Minibinder design against a bacterial MEKHLA domain-containing protein

The target is a MEKHLA domain-containing protein from bacteria.

Target sequence: MNAPHLTENEHRRIACIAESYARLTGRPLVADSDADPVEALWRAPMAIVAHGTEADPIFFFGNRTALVLFEMDFDEFRRLPSRFSAEPLLREERARLLERVTKNGIIADYAGVRISASGRRFRIANASVWNLTDRRGNAVGQAAAFSEWIEMTATT

Starting binder: MSEEEFIVLVNKTGMRIWLLINKNNNPEEALEYVKEQLEEVDDDDKEEFLSEVIEIIEALIKSADPDKKEALEWALERAKELKEEL

Predicted starting complex, target first:
Amino acid sequence: MNAPHLTENEHRRIACIAESYARLTGRPLVADSDADPVEALWRAPMAIVAHGTEADPIFFFGNRTALVLFEMDFDEFRRLPSRFSAEPLLREERARLLERVTKNGIIADYAGVRISASGRRFRIANASVWNLTDRRGNAVGQAAAFSEWIEMTATT
Amino acid sequence: MSEEEFIVLVNKTGMRIWLLINKNNNPEEALEYVKEQLEEVDDDDKEEFLSEVIEIIEALIKSADPDKKEALEWALERAKELKEEL
């Protein structure tokens, strides 16, 4: 799957994913890129996704690994409201998650069930979730990264 | 229908609507898919299901490319008509 063609503004927005992670943790999210952090995010061997600050957040990025997992191409994914890809958390769990991410900027133990374009359910584990800011501190959105998932059967 | 089953069905329907219109520009197939899923929904839940589908289409319209908005608006009106006919 080829890297998407991006405008300068899109590229800057996506670069915030890596920059915010490094700012929050002191460590790089992905291996160093010689020239382009967005290319490094795209090729990373983990799923990386991000949504904006809309009231019903829309994805603006999903890397190659995430797109294969969610069974979409980039243009499809970046128009998708993120809530369609996830089973909701219980209200109290969601509130506690939001409080931790707001207070600390990042968590690294998120688990939940995601839903692909074909309706496949898969459980992610040990996912990092962090708030995205630009260099001026303005909110850009929220990102998640994960390397572990288990396909779920239709046994419920 | 359990709450979990309902939520999965709504999300799957939303993703399918999005794929059929956004990728294939096929609002008629999207509507037929909605009708098929509606048949699987308990009578007591049909109105809520269509309300969720309507909200999905409204959200898609807000972010859609201009060349997809007409198809999404057509689907929106057809979904509203289905809800009125319940």

All structures and binding effects here are computed predictions, not measurements.

1. The first candidate carries E52Y in helix 3. The starting binder, our initial template, cannot be placed reliably on the target, so Glu52 has no assignable partner. Given E52Y, the variant is expected to bind about as well as the template. Its placement remains uncertain, and Glu52 stays.

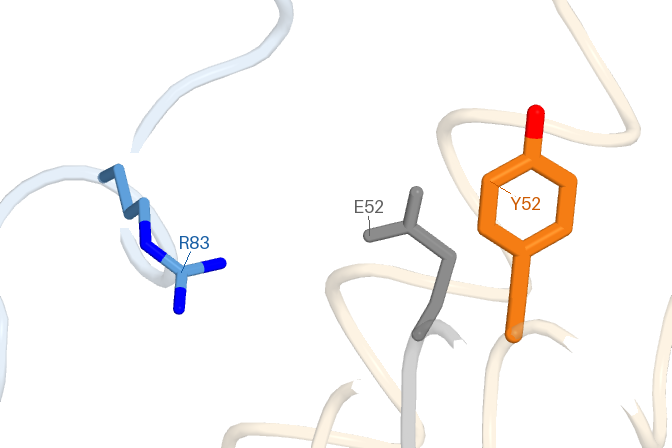
E52Y near target Arg83, with the old side chain in gray, the new one in orange and target residues in blue. In every panel, a dashed line is a polar contact in that particular model; the discussion ignores those that don't recur across predictions.

2. Ala59, also in helix 3, likewise has no known partner. A59E in the binder leaves predicted binding much as it is. The added charge brings no dependable docking and is not kept.

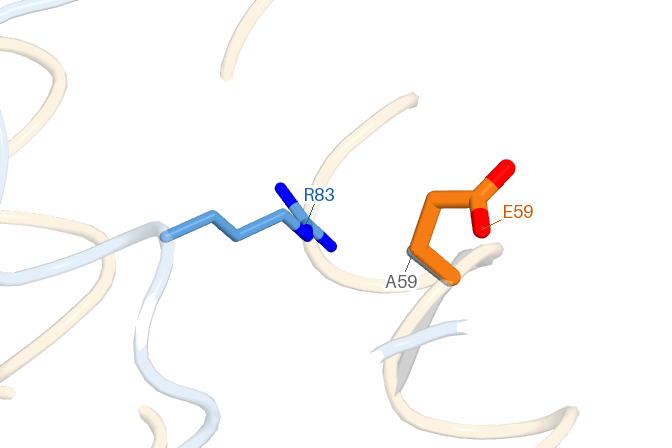
A59E near target Arg83, with the old binder laid onto the new pose.

3. E39A removes a helix 2 carboxylate whose contacts are unknown. The computed verdict is that it makes little difference. The binding mode is still unresolved, and the template stands.

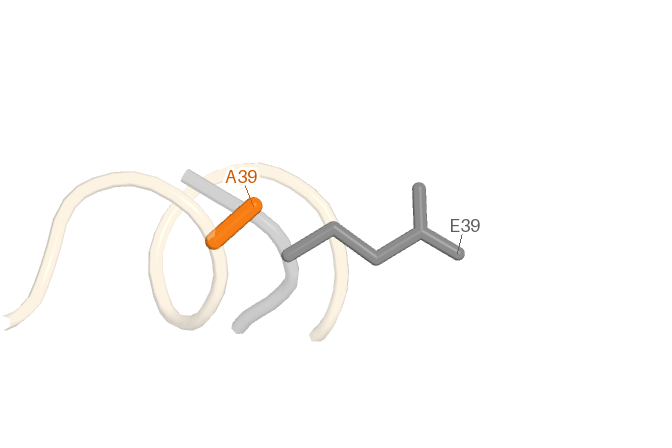
E39A, with no target residue close enough to draw.

4. W18G strips the side chain from Trp18 in helix 1, which has no established partner. This complex is predicted to bind less tightly than the template's, so Trp18 stays. Neither structure offers trustworthy contacts, but glycine may destabilize the helix and give up useful nonpolar surface.

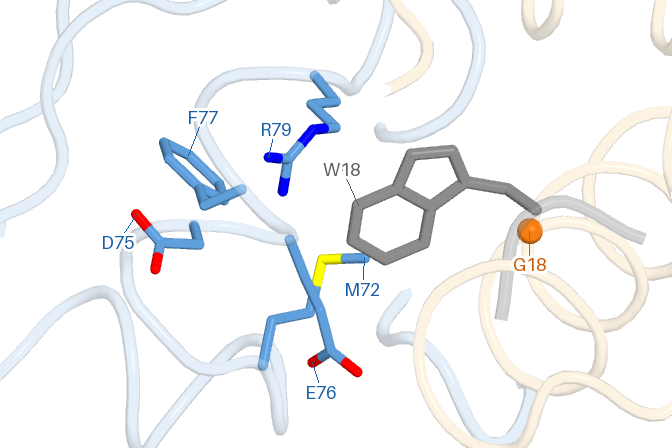
W18G with target Met72, Asp75, Glu76, Phe77 and Arg79.

5. N22Y replaces a helix 1 asparagine, again without defined contacts. Predicted affinity turns out essentially unchanged. The ring does not settle the binder's position and is not adopted.

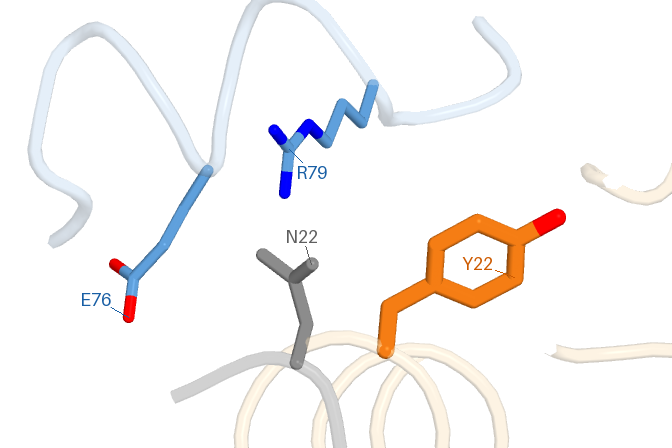
N22Y with target Glu76 and Arg79.

6. K23R changes the neighbouring lysine, whose partners are equally unclear. With this mutation, the candidate is expected to surpass the template, and it takes over that role. A credible interface appears, with Arg23 hydrogen bonding to the backbone of target Glu71 and lying against target Glu76 in a salt bridge. Since the charge is unchanged, the gain probably reflects arginine's longer reach and broader hydrogen-bonding group.

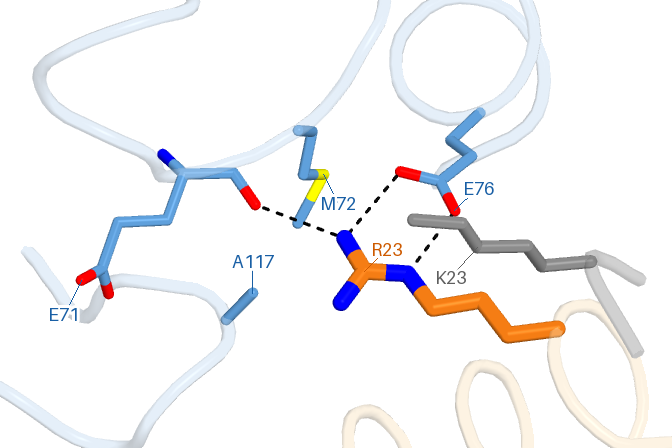
K23R with target Glu71, Met72, Glu76 and Ala117.

7. Glu4, early in helix 1, makes no lasting contact with the target. E4W greatly strengthens predicted binding and is carried forward. Trp4 rests against target Glu87 and Pro88 and hydrogen bonds to the latter's backbone, while binder Leu60 gains contact with target Pro81. The indole probably suits this loop by offering both a flat face and an NH donor.

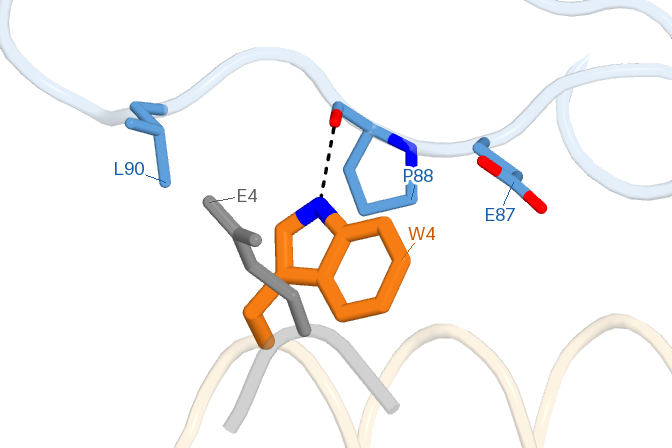
E4W with target Glu87, Pro88 and Leu90.

8. V10D replaces a helix 1 valine that only grazes target Arg83. The computed verdict is strongly detrimental, so Val10 stays. Asp10 finds no steady partner and the binder shifts. Despite some new contacts, binder Glu3 loses its salt bridge to target Arg91, and binder Trp4 loses target Glu87 and its backbone hydrogen bond. The cost of desolvating an unpaired carboxylate may be responsible.

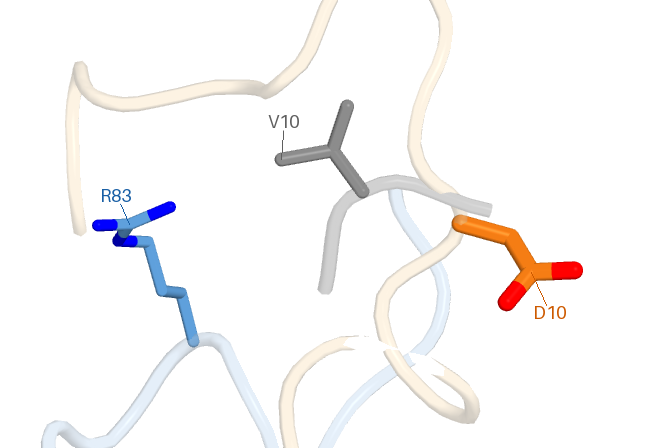
V10D near target Arg83.

9. This candidate combines R23Q and D65N. Binder Arg23 holds target Glu71 and Glu76, while Asp65, in a binder loop, forms a salt bridge with target Arg79. The complex is predicted to bind far less tightly than the template's, and both mutations are dropped. Reliable docking disappears. Losing the arginine is a plausible cause, though this pair alone cannot establish that.

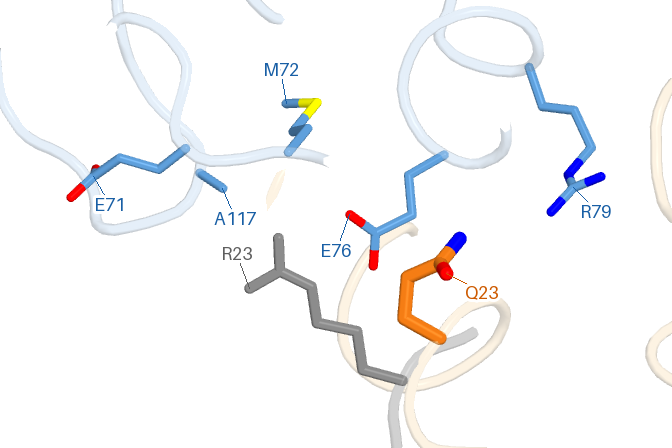
R23Q with target Glu71, Met72, Glu76, Arg79 and Ala117.

10. N11F and I56W come together. In helix 1, Asn11 hydrogen bonds to the backbone and side chain of target Arg83 and touches target Phe84, as does Ile56 from helix 3. Predicted affinity turns out far lower, and neither is kept. Both new rings meet target Phe84, and Phe11 reaches target Ile115, but the asparagine's hydrogen bonds vanish and binder Trp4 leaves target Pro88. Lost polar bonds and crowding could both contribute.

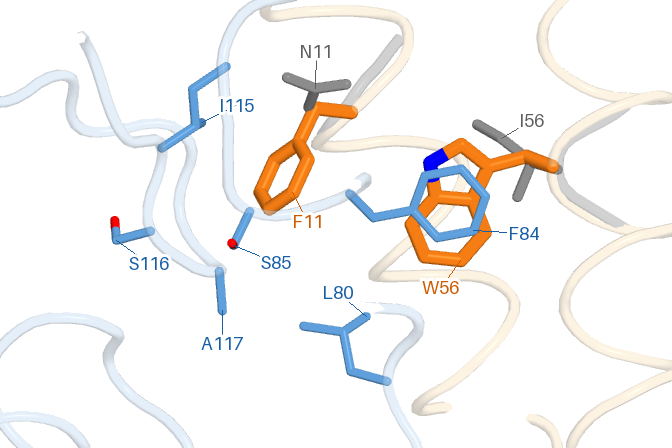
N11F and I56W near target Leu80, Phe84 and Ile115, with the old binder laid onto the new pose.

11. V8E changes a helix 1 valine resting on target Pro88. Given V8E, the candidate is expected to outdo the template, and it replaces it. Glu8 retains the proline contact and adds a salt bridge to target Arg121, which apparently outweighs repulsion from nearby target Glu87. Binder Glu3 trades target Arg91 for Leu90.

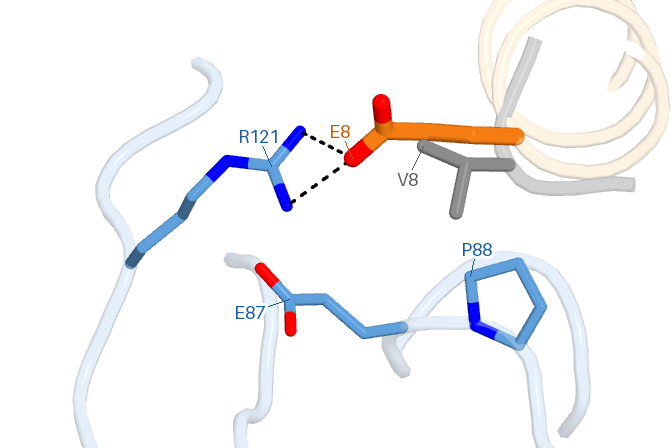
V8E with target Glu87, Pro88 and Arg121.

12. Ala59 in helix 3 has no consistent target contact. A59T strengthens modelled binding and joins the template. Thr59 just brushes target Asp56, Ile58 and Pro81, while binder Ser63 gains packing and a hydrogen bond with target Arg79. A modest increase in size may help seat the helix. Glutamate made little difference here, but in a template without settled docking.

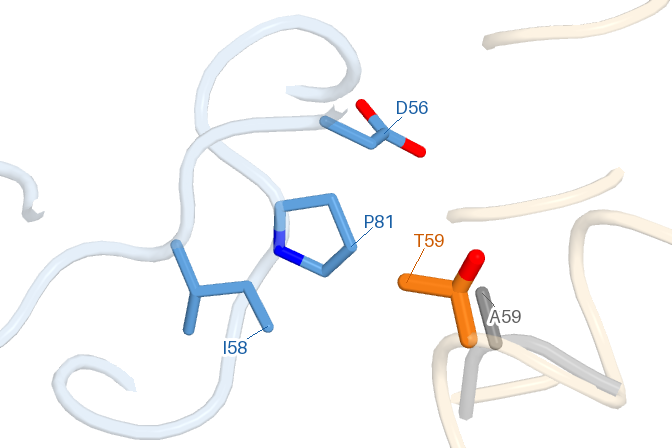
A59T with target Asp56, Ile58 and Pro81.

13. D65N now comes alone, removing the loop charge that pairs with target Arg79. The computed effect is negligible, and Asp65 stays. Asn65 lies against target Arg79 and hydrogen bonds to it and to target Asp75, perhaps compensating for the salt bridge. This points to R23Q as the main problem in candidate 9, although the template has since changed.

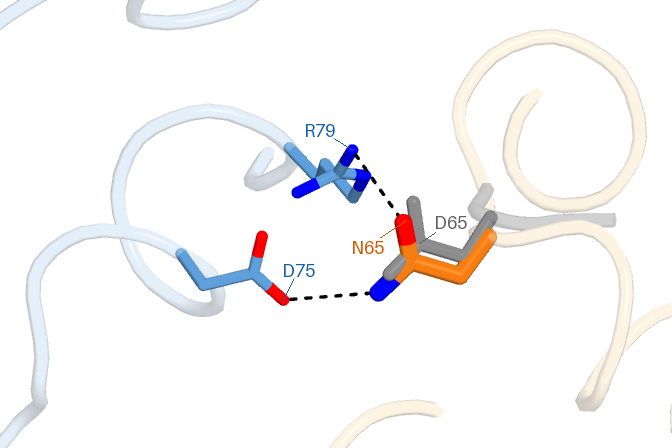
D65N with target Asp75 and Arg79.

14. G14Y adds a ring where helix 1 lightly touches target Phe84. The resulting complex is predicted to be far weaker than the template's, so Gly14 stays. Tyr14 contacts target Leu80 and Phe84, but the binder moves: its Asn11 loses a hydrogen bond to target Arg83, and its Glu3 and Trp4 lose target Leu90 and Glu87, respectively. There seems to be too little room for the ring.

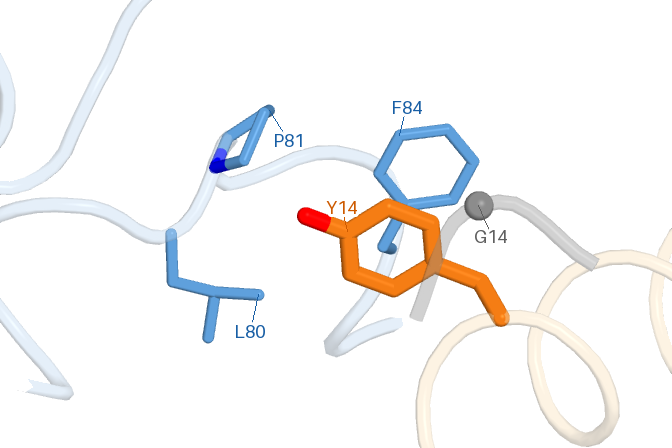
G14Y with target Leu80, Pro81 and Phe84.

15. L60Y enlarges the helix 3 leucine that sits against target Pro81. Modelled affinity comes out lower, and Leu60 is retained. Tyr60 touches target Pro81 and Phe84, but binder Ser63 loses its recently gained contacts with target Arg79. The larger ring may prop the helix away from the surface.

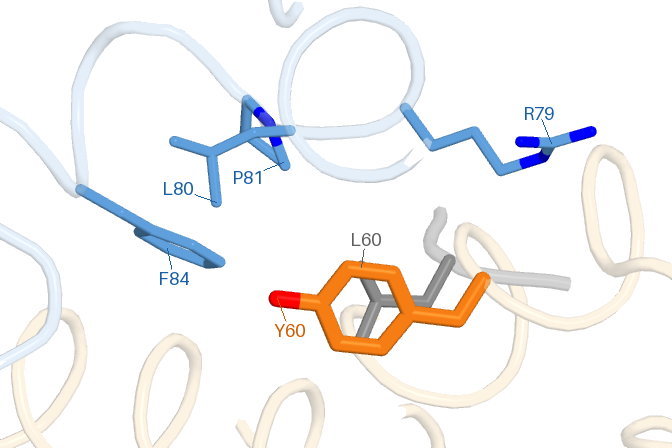
L60Y with target Arg79, Leu80, Pro81 and Phe84.

16. This candidate pairs W18F with S63A. Binder Trp18 hydrogen bonds to the backbone of target Glu76 and leans on target Arg79, which Ser63 in helix 3 also touches and hydrogen bonds. Given both mutations, the variant is expected to surpass the template, and both are kept. Phe18 fits against target Glu76, Arg79 and Leu80. Ala63 meets target Ile58 and still bonds to target Arg79 through its own backbone. Better nonpolar fit may outweigh the lost hydrogen bonds, including one from binder Asn22 to target Glu76, but neither mutation can be credited alone.

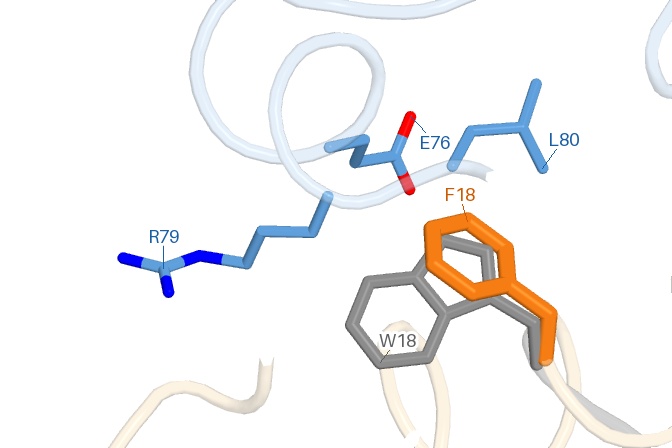
W18F with target Glu76, Arg79 and Leu80.

Candidate 16 is the best design overall. It carries E4W, V8E, W18F, K23R, A59T and S63A, has a confidently modelled interface, and is predicted to bind far better than the starting binder.

Final sequence: MSEWEFIELVNKTGMRIFLLINRNNNPEEALEYVKEQLEEVDDDDKEEFLSEVIEIIETLIKAADPDKKEALEWALERAKELKEEL

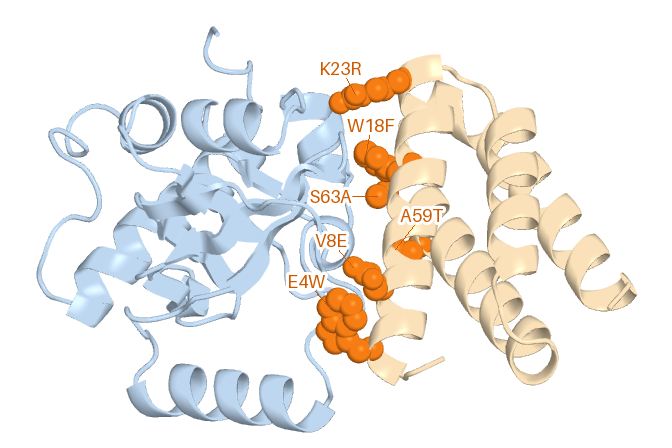
The final complex, with the target in pale blue, the binder in pale orange and side chains that differ from the start as orange spheres.

For this target, the predictions favor anchoring binder helix 1 at both ends: tryptophan at position 4 against the target's Pro88 loop, and arginine at 23 beside target Glu71 and Glu76. Between them, they favor glutamate at 8 for target Arg121, asparagine at 11 for target Arg83, and nonpolar Met15 and Phe18 around target Leu80.

On binder helix 3, they favor small to medium side chains, with Ile56, Thr59, Leu60 and Ala63 meeting target Phe84, Asp56, Pro81 and Ile58, respectively. Binder position 65 accepts aspartate or asparagine.

The predictions argue against aspartate at binder position 10, glycine at 18 and probably glutamine at 23. They also disfavor extra aromatic bulk around target Phe84: G14Y, L60Y and the N11F/I56W pair all put rings against it while losing contacts elsewhere.